The starting design is a nanobody modelled against an RNA 2',3'-cyclic phosphodiesterase from Caulobacterales, resting its CDR2 and CDR3 loops on a helix and the surface beside it.

Target sequence: MSLFPELDVPPSDRLFFGIFPPSPVAEAIAGRARDLKGGLGLSGAPLTPDRFHVTLHHIGDYAGLPRGIVAQALEAGEAASSAAPFEATFDQAASFNNRGNNPFVLQGGEGLAELHAFQKALGLAMAHAGLGKQVARQFNPHVTLLYDRALAPETPTAPVSWTVSEFVLIHSLLGQTRHVVLGRWPLKG

Starting nanobody: QVQLVESGGGLVQAGDSLTLSCAASGRTSSIDVSGWFRQHPGKEREFVASIMKLFGLTYYADSVKGRFTISRDDVKNMVYLQMNSLKPEDTAVYYCAAAPIYSVRRSAEDYDYWGQGTQVTVSS

Folding the sequences together gives this model.
């Protein structure tokens, strides 16, 4: 028996910063996912609209949320909320190779320049709050549409855009299909 | 709907202590953060303290750190502000506030529900 039983359990708690498309845009993404699935012959079921999001920083996976990390993340979110709203545009779909459980995602190019800038600003706020080790080293913004055994080629698609006017801190319960919002910040400018 | 009612205000001498209480009623399970603000005559409300349901995290304005303590009792749906070492500068109407989403910052616009206020007067 472990002297520290909480350290022996597998991580069940994921903490991340993200953005979620507004409901009308999430519905448009769902339609796009169905069209792309059909056109590319993919078998995976599209995610439900409420699951579409872009992860900005994956902070960590834990056995129970650590109080200190959560407090630091909340301070970072508050600091980064002074940024102005911006546009995000996704205009390409592609698969990421993950050994037969492959995410099929929306990606973008120049239309994500401000999203990249915001993610970097949030990373700086995280470092100032004591989360420097948790800042994402690389950022490849994407919206996962479905998972599939097959890989699809990079495929241009009609643009999907929205104004990013808020971001969130999410507690994701691994092994469950549930996200809990721990913090929500409107972008004030 | 959430309703907030403050109590415990009054007239005290500089150096005294006072405890303010905030009773919440209605859909209180939706409250994730509670706070205290104060308003001097002719000025905007200013942040005093807040407490989150999550881990009981607390935040204080610099002017009250070390003197004031915010706490909560979830069974009674109460939030308290213990004010020690009171100064004449603490004289204000104190308002209880609550919101259904987390905010760690000191902005009145982040709060959805407000009480009517309770007067605290600290004489020299």
């Amino acid at each position: 028996m472990s002297l520290f039983p909480e350290l022996d359990v597998p991580p069940s708690d994921r903490l991340f910063f993200g953005i979620f498309p507004p409901s009308p845009v999430a519905e448009a993404i769902a339609g796009r996912a169905r069209d792309l699935k059909g056109g590319l012959g993919l078998s995976g079921a599209p995610l439900t609209p409420d699951r579409f999001h872009v992860t900005l920083h994956h902070i960590g996976d834990y056995a129970g949320l650590p109080r200190g990390i959560v407090a630091q993340a909340l301070e970072a979110g508050e600091a980064a909320s002074s940024a102005a709203p911006f546009e995000a545009t996704f205009d390409q779909a592609a698969s990421f190779n993950n050994r037969g459980n492959n995410p099929f995602v929306l990606q973008g190019g120049e239309g994500l320049a401000e999203l990249h800038a915001f993610q970097k600003a949030l990373g700086l706020a995280m470092a100032h709050a004591g989360l420097g080790k948790q800042v994402a080293r690389q950022f490849n913004p994407h919206v996962t549409l479905l998972y599939d055994r097959a890989l699809a080629p990079e495929t241009p698609t009609a643009p999907v855009s929205w104004t990013v006017s808020e971001f969130v801190l999410i507690h994701s319960l691994l092994g469950q299909t549930r996200h809990v919002v721990l913090g929500r910040w409107p972008l004030k400018g | 709907q959430v309703q907030l009612v403050e109590s415990g205000g009054g007239l005290v001498q500089a150096g005294d202590s006072l405890t303010l209480s905030c009773a919440a009623s209605g859909r209180t399970s939706s409250i994730d953060v509670s706070g205290w603000f104060r308003q001097h005559p002719g000025k905007e409300r200013e942040f005093v303290a807040s407490i989150m349901k999550l881990f009981g995290l607390t935040y204080y304005a610099d002017s009250v750190k070390g003197r004031f303590t915010i706490s909560r009792d979830d069974v009674k749906n109460m939030v308290y502000l213990q004010m020690n070492s009171l100064k004449p500068e603490d004289t204000a109407v104190y308002y209880c506030a609550a919101a259904p989403i987390y905010s760690v910052r000191r902005s009145a616009e982040d709060y959805d529900y407000w009480g009517q206020g309770t007067q605290v007067t600290v004489s020299s």

Numbering runs sequentially along each chain and follows no antibody scheme. In CDR2, F55 packs against target L65, R67 and V70 and makes a backbone hydrogen bond to R67, L57 lies on target R67 and A71, and M52 meets target L74. In CDR3, Y102 rests on target L182, and V104 on target L74 and E78. All structures, and all judgements of whether binding improves, declines or holds, are computed rather than measured. Each variant mutates the running best, initially this design, and is compared with it.

L57->I/S107->D ranks far worse. L57 had covered target R67 and A71, while S107 in CDR3 only grazed target K188. Isoleucine branches closer to the backbone and may fit the helix less well, but the variant has no reliable pose in which to check.

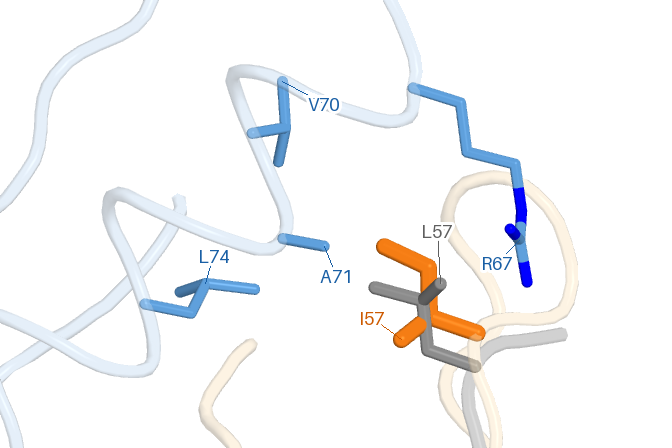
L57->I beside target R67, V70, A71 and L74; in close-ups, old side chains are gray, new ones orange and target residues blue. In every panel, a dashed line is a polar contact in that particular model; the discussion ignores those that don't recur across predictions.

S103->R/R105->H is predicted to bind worse. Neither CDR3 residue had been much engaged, with only R105 brushing target E78. The model cannot place the variant with confidence, and these sparse contacts do not explain why.

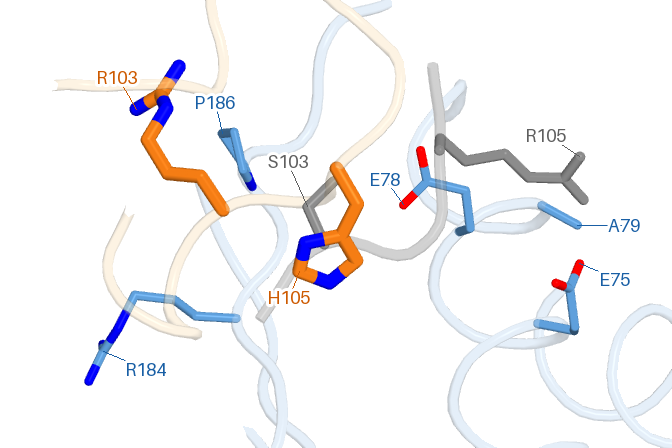
R105->H and S103->R, overlaid on the earlier pose, with target E75, E78, A79, R184 and P186.

M52->L/G56->S/V104->A ranks better and becomes the running best. L52 now only skims target L74, and S56, like the glycine, hardly reaches target R67. A104 trades valine's packing for glancing contact with target E78 and W185. Lighter contacts do not explain a gain, although a smaller residue at 104 may let CDR3 settle closer.

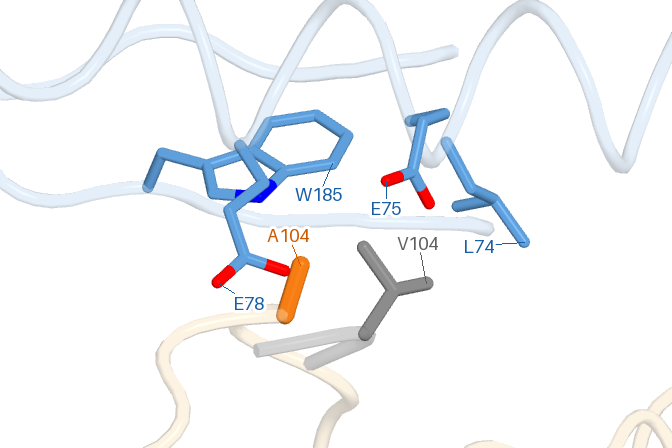
V104->A with target L74, E75, E78 and W185.

With Y59->R/A104->L, the nanobody is far less likely to bind, by the model. Y59 in CDR2 had grazed target L74 and E75, and no dependable pose remains. Arginine might have suited that glutamate, so crowding by L104 is a plausible but untested cause.

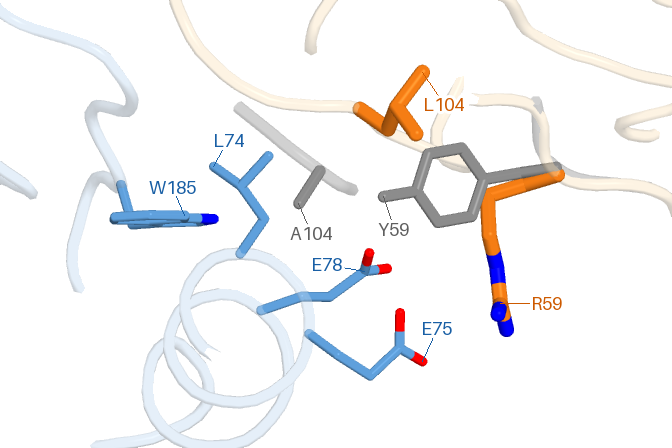
A104->L and Y59->R, overlaid on the earlier pose, with target L74, E75, E78 and W185.

L52->P/S56->Q/S103->A ranks far worse, again without a convincing pose. The CDR2 residues had made only faint contacts, and the backbone of S103 had hydrogen-bonded to target W185. Proline could distort the base of CDR2, though its effect cannot be separated from the others.

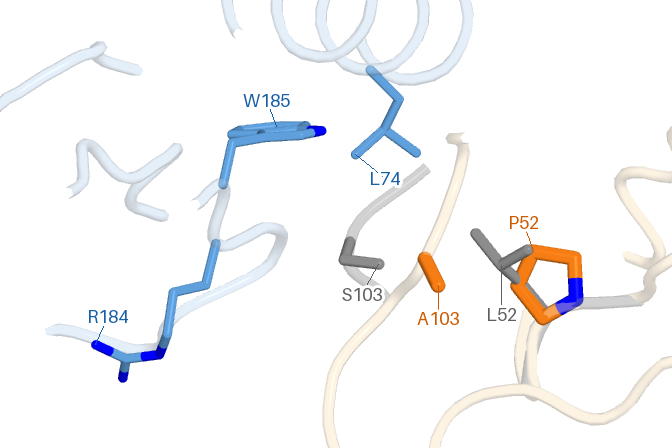
S103->A and L52->P, overlaid on the earlier pose, with target L74, R184 and W185.

The model predicts worse binding for L57->Y/A104->Y. Y57 hydrogen-bonds to the backbone of target R67 and spreads over V70, A71 and L74, while Y104 packs on target E78, W185 and P186. F55, however, loses target V70. The added bulk may gain contacts at the expense of an existing fit.

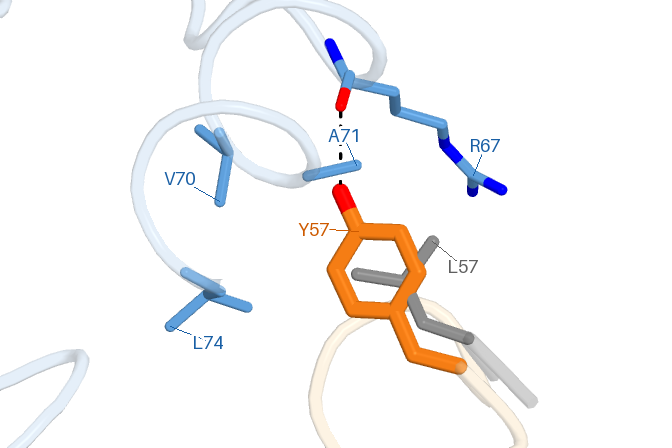
L57->Y with target R67, V70, A71 and L74.

D32->S, alone in CDR1, ranks better and is kept. Neither residue touches the target consistently, so removing the charge presumably acts indirectly. Y102 gains packing and a backbone-to-backbone hydrogen bond with target L182, and S103 packs on target G183, while L54 leaves target L182. CDR3 thus engages a strand of the target more closely.

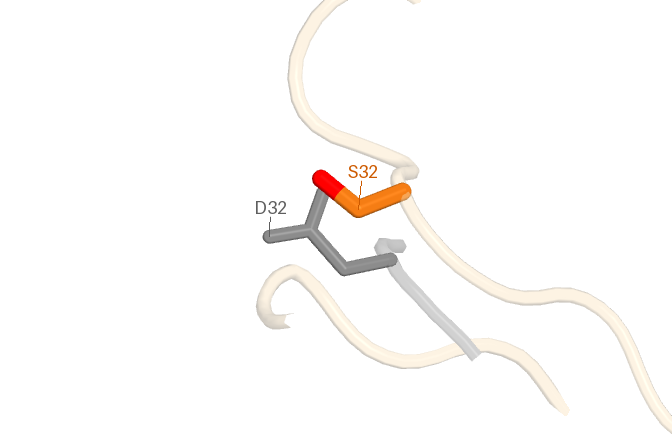
D32->S, with no target residue near enough to be drawn.

F55->Y/S103->I is predicted to bind far worse. F55 had nestled among target L65, P66, R67 and V70, and the S103 hydroxyl had bonded to the backbone of target R184. The variant adds a hydroxyl at a largely nonpolar patch and removes one from a polar contact; either might explain why its pose is uncertain.

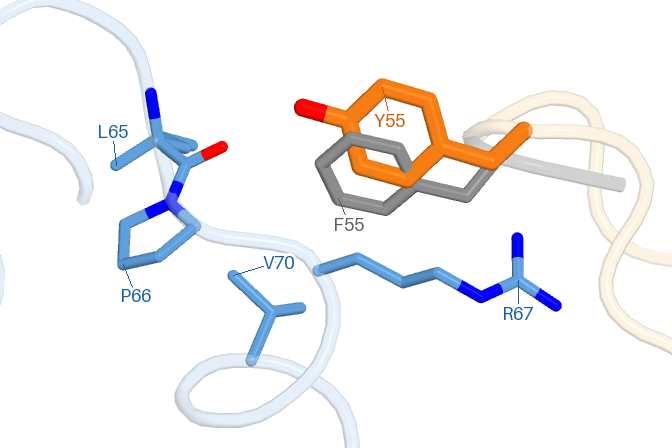
F55->Y, overlaid on the earlier pose, with target L65, P66, R67 and V70.

L57->I/P100->V/S107->D ranks worse. I57 keeps target R67 but loses A71, V100 stays out of contact like the proline, and I101 leaves target L182. D107 forms a new salt bridge with target K188, which appears not to make up for the lost packing.

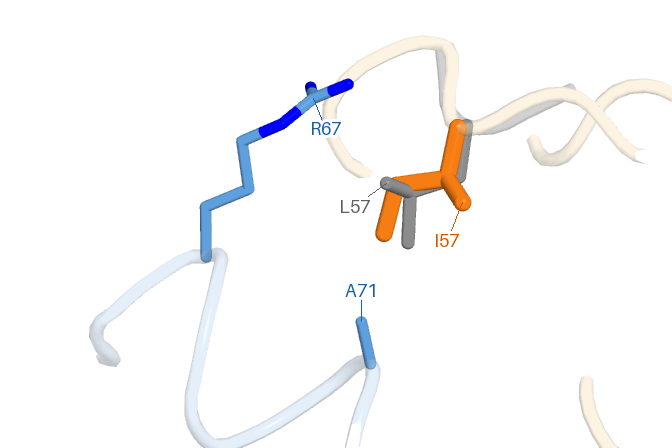
L57->I with target R67 and A71.

P100->V/R105->P/S107->D/D110->S is more likely to bind, by the model, and is carried forward. R105 had packed on target L74 and E75 and formed salt bridges with E75 and E78, whereas P105 only brushes E78. The other mutated positions make no lasting contact. Y102 shifts its backbone pairing from target L182 to R184 and packs on W185, while L54 regains target L182 and I101 loses it. A reshaped CDR3 may outweigh the lost salt bridges, but no single mutation can be credited.

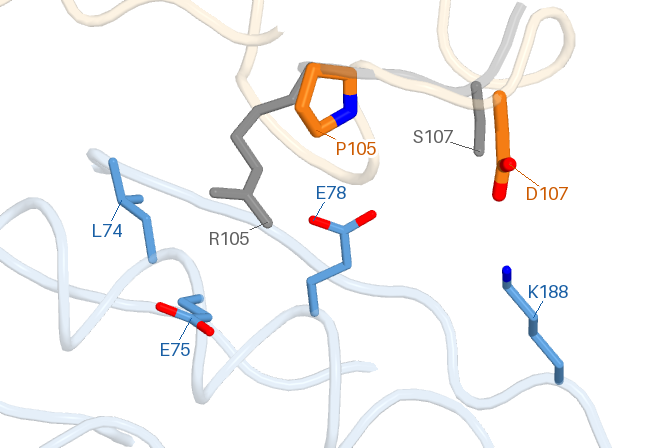
R105->P and S107->D with target L74, E75, E78 and K188.

Predicted binding is far worse for L54->Y/I101->V/S103->A. Y54 keeps leucine's contact with target L182. The shorter V101 holds target R184 but loses V181 and G183, and A103 retains the backbone bond to target W185 while losing the hydroxyl's bond to R184. Together these suggest a looser hold on the strand.

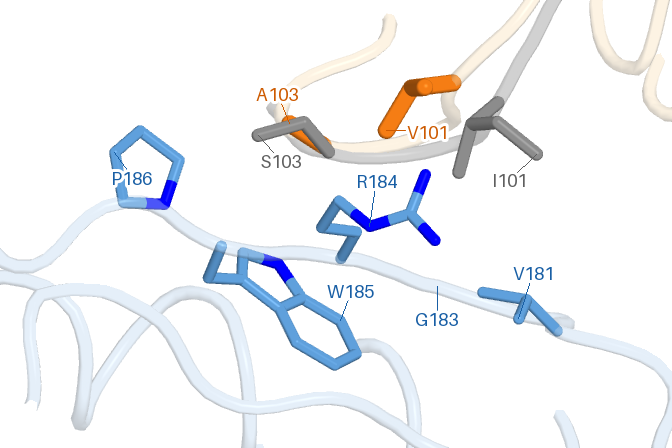
I101->V and S103->A with target V181, G183, R184, W185 and P186.

F55->L/I101->V also ranks far worse. L55 keeps target R67 and V70 but no longer reaches L65 or P66, and V101 again misses target V181. S56 gains a backbone bond to target R67, while S103 loses its bond to target R184. Both new side chains seem too small for the surfaces they inherit.

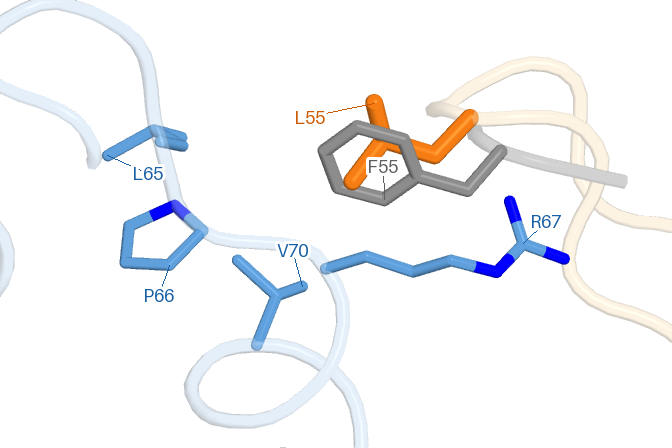
F55->L with target L65, P66, R67 and V70.

L57->I/I101->G/Y102->L/P105->F is far less likely to bind, by the model. G101 loses all steady contact. L102 keeps the backbone pairing but moves from target L74 and W185 to the vacated V181 and G183. F55 also loses target P66. There are gains: I57 adds target V70, F105 packs on target L74 and E78, and S56 and Y59 form hydrogen bonds with the target. They apparently cannot replace what I101 and Y102 provided.

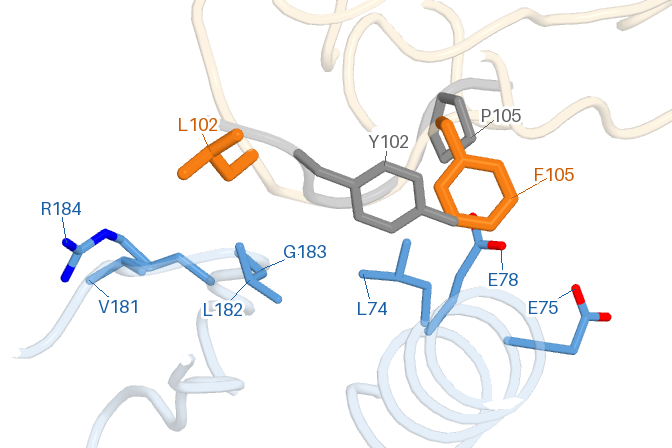
Y102->L and P105->F with target L74, E75, E78, V181, L182, G183 and R184.

L54->V/R106->H ranks far worse. V54 meets target V70 instead of L182, and in CDR3 the salt bridge from R106 to target E78 dwindles to a faint contact. Histidine, shorter and mostly uncharged, is probably a poor substitute there, though the shift at 54 may also contribute.

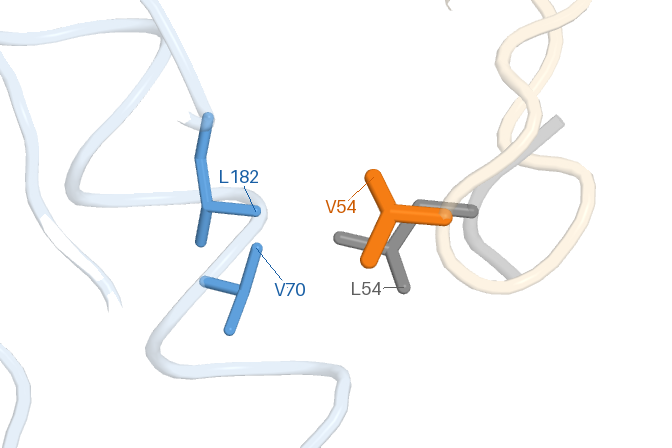
L54->V with target V70 and L182.

F55->L/Y102->R is predicted to bind far worse, and yields no trustworthy pose. It removes the ring that covered target L65 to V70 and the one that packed on target L74 and W185. Arginine's charge is likely unwelcome on that nonpolar pair.

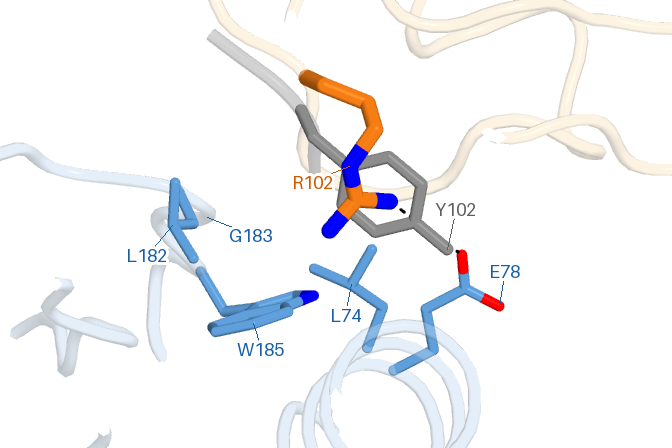
Y102->R with target L74, E78, L182, G183 and W185.

L54->R/I101->Y ranks better and takes over as the running best. R54 still packs on target L182 and adds a hydrogen bond to target H171. Y101 covers target V181 and R184, though no longer G183. F55 exchanges target P66 for L182, S56 gains a backbone bond to target R67, and S103 loses its bond to target R184. Arginine's reach and tyrosine's broad face may both help.

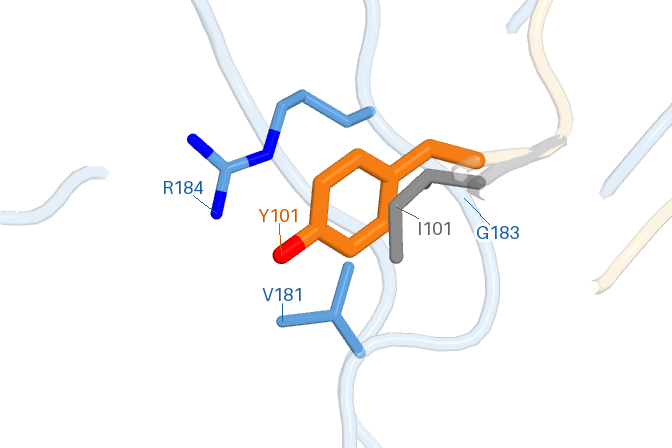
I101->Y with target V181, G183 and R184.

For L57->R/S103->A, predicted binding is far worse and the pose is unresolved. L57 had packed on target R67 and A71, so an arginine there might repel R67. S103 had bonded to target W185 only through its backbone, which alanine could in principle preserve.

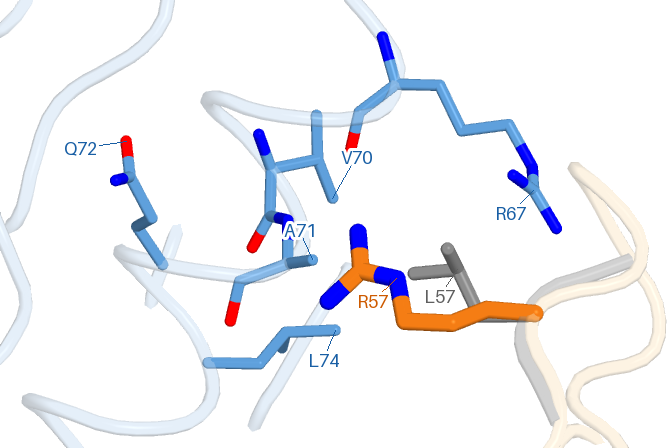
L57->R, overlaid on the earlier pose, with target R67, V70, A71, Q72 and L74.

L52->Q/Y59->H ranks better and is adopted. Both old residues had only grazed target L74. Q52 makes no steady contact, whereas H59 hydrogen-bonds to target E75. R106 gains a salt bridge to the same glutamate, while Y102 loses target W185. Better pairing with the helix's acidic face is a reasonable explanation, although neither mutation was tried alone.

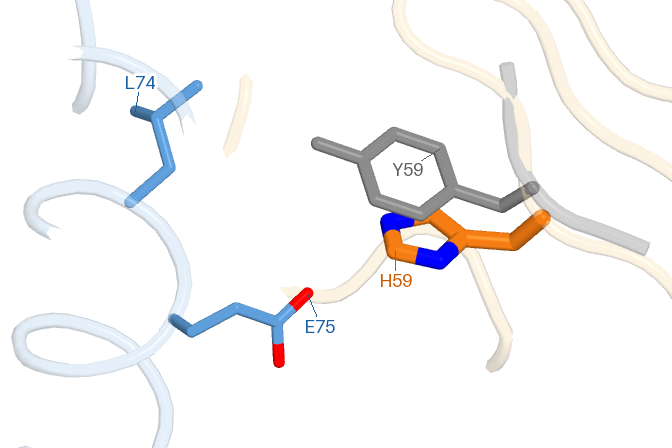
Y59->H with target L74 and E75.

This last variant is the overall best. It ranks far better than the start, has a confidently predicted interface, and carries D32->S/M52->Q/L54->R/G56->S/Y59->H/P100->V/I101->Y/V104->A/R105->P/S107->D/D110->S.

Final nanobody: QVQLVESGGGLVQAGDSLTLSCAASGRTSSISVSGWFRQHPGKEREFVASIQKRFSLTHYADSVKGRFTISRDDVKNMVYLQMNSLKPEDTAVYYCAAAVYYSAPRDAESYDYWGQGTQVTVSS

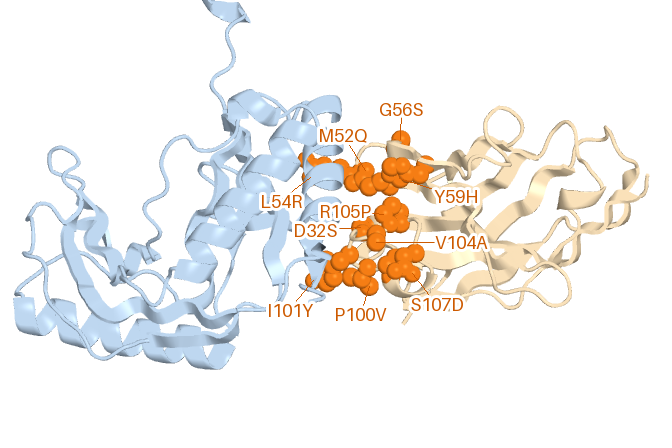
The final complex, with the target pale blue, the binder pale orange and side chains that differ from the start as orange spheres.

The predictions favor a binder that holds both the helix and the adjacent strand of this target. On the helix side, they favor phenylalanine at binder position 55 against target L65, R67 and V70, leucine at 57 against target R67 and A71, and backbone bonds from 55 and 56 to target R67. The acidic target residues E75 and E78 suit a hydrogen-bonding residue such as H59 and a long cation such as R106, with a small side chain at 104 alongside. On the strand side, they favor a large residue at 101 over target V181 and R184, and a long polar one at 54 reaching target H171. Binder Y102 and S103 supply backbone bonds to target R184 and W185, with the tyrosine ring on target L74.

The predictions disfavor replacing F55, L57, Y102 or S103, shrinking 101, enlarging 104 or exchanging R106 for histidine, although all of these were tried only alongside other mutations. Extra contacts alone do not ensure better predicted binding, and the one isolated mutation, D32->S, suggests that positions outside the interface also matter.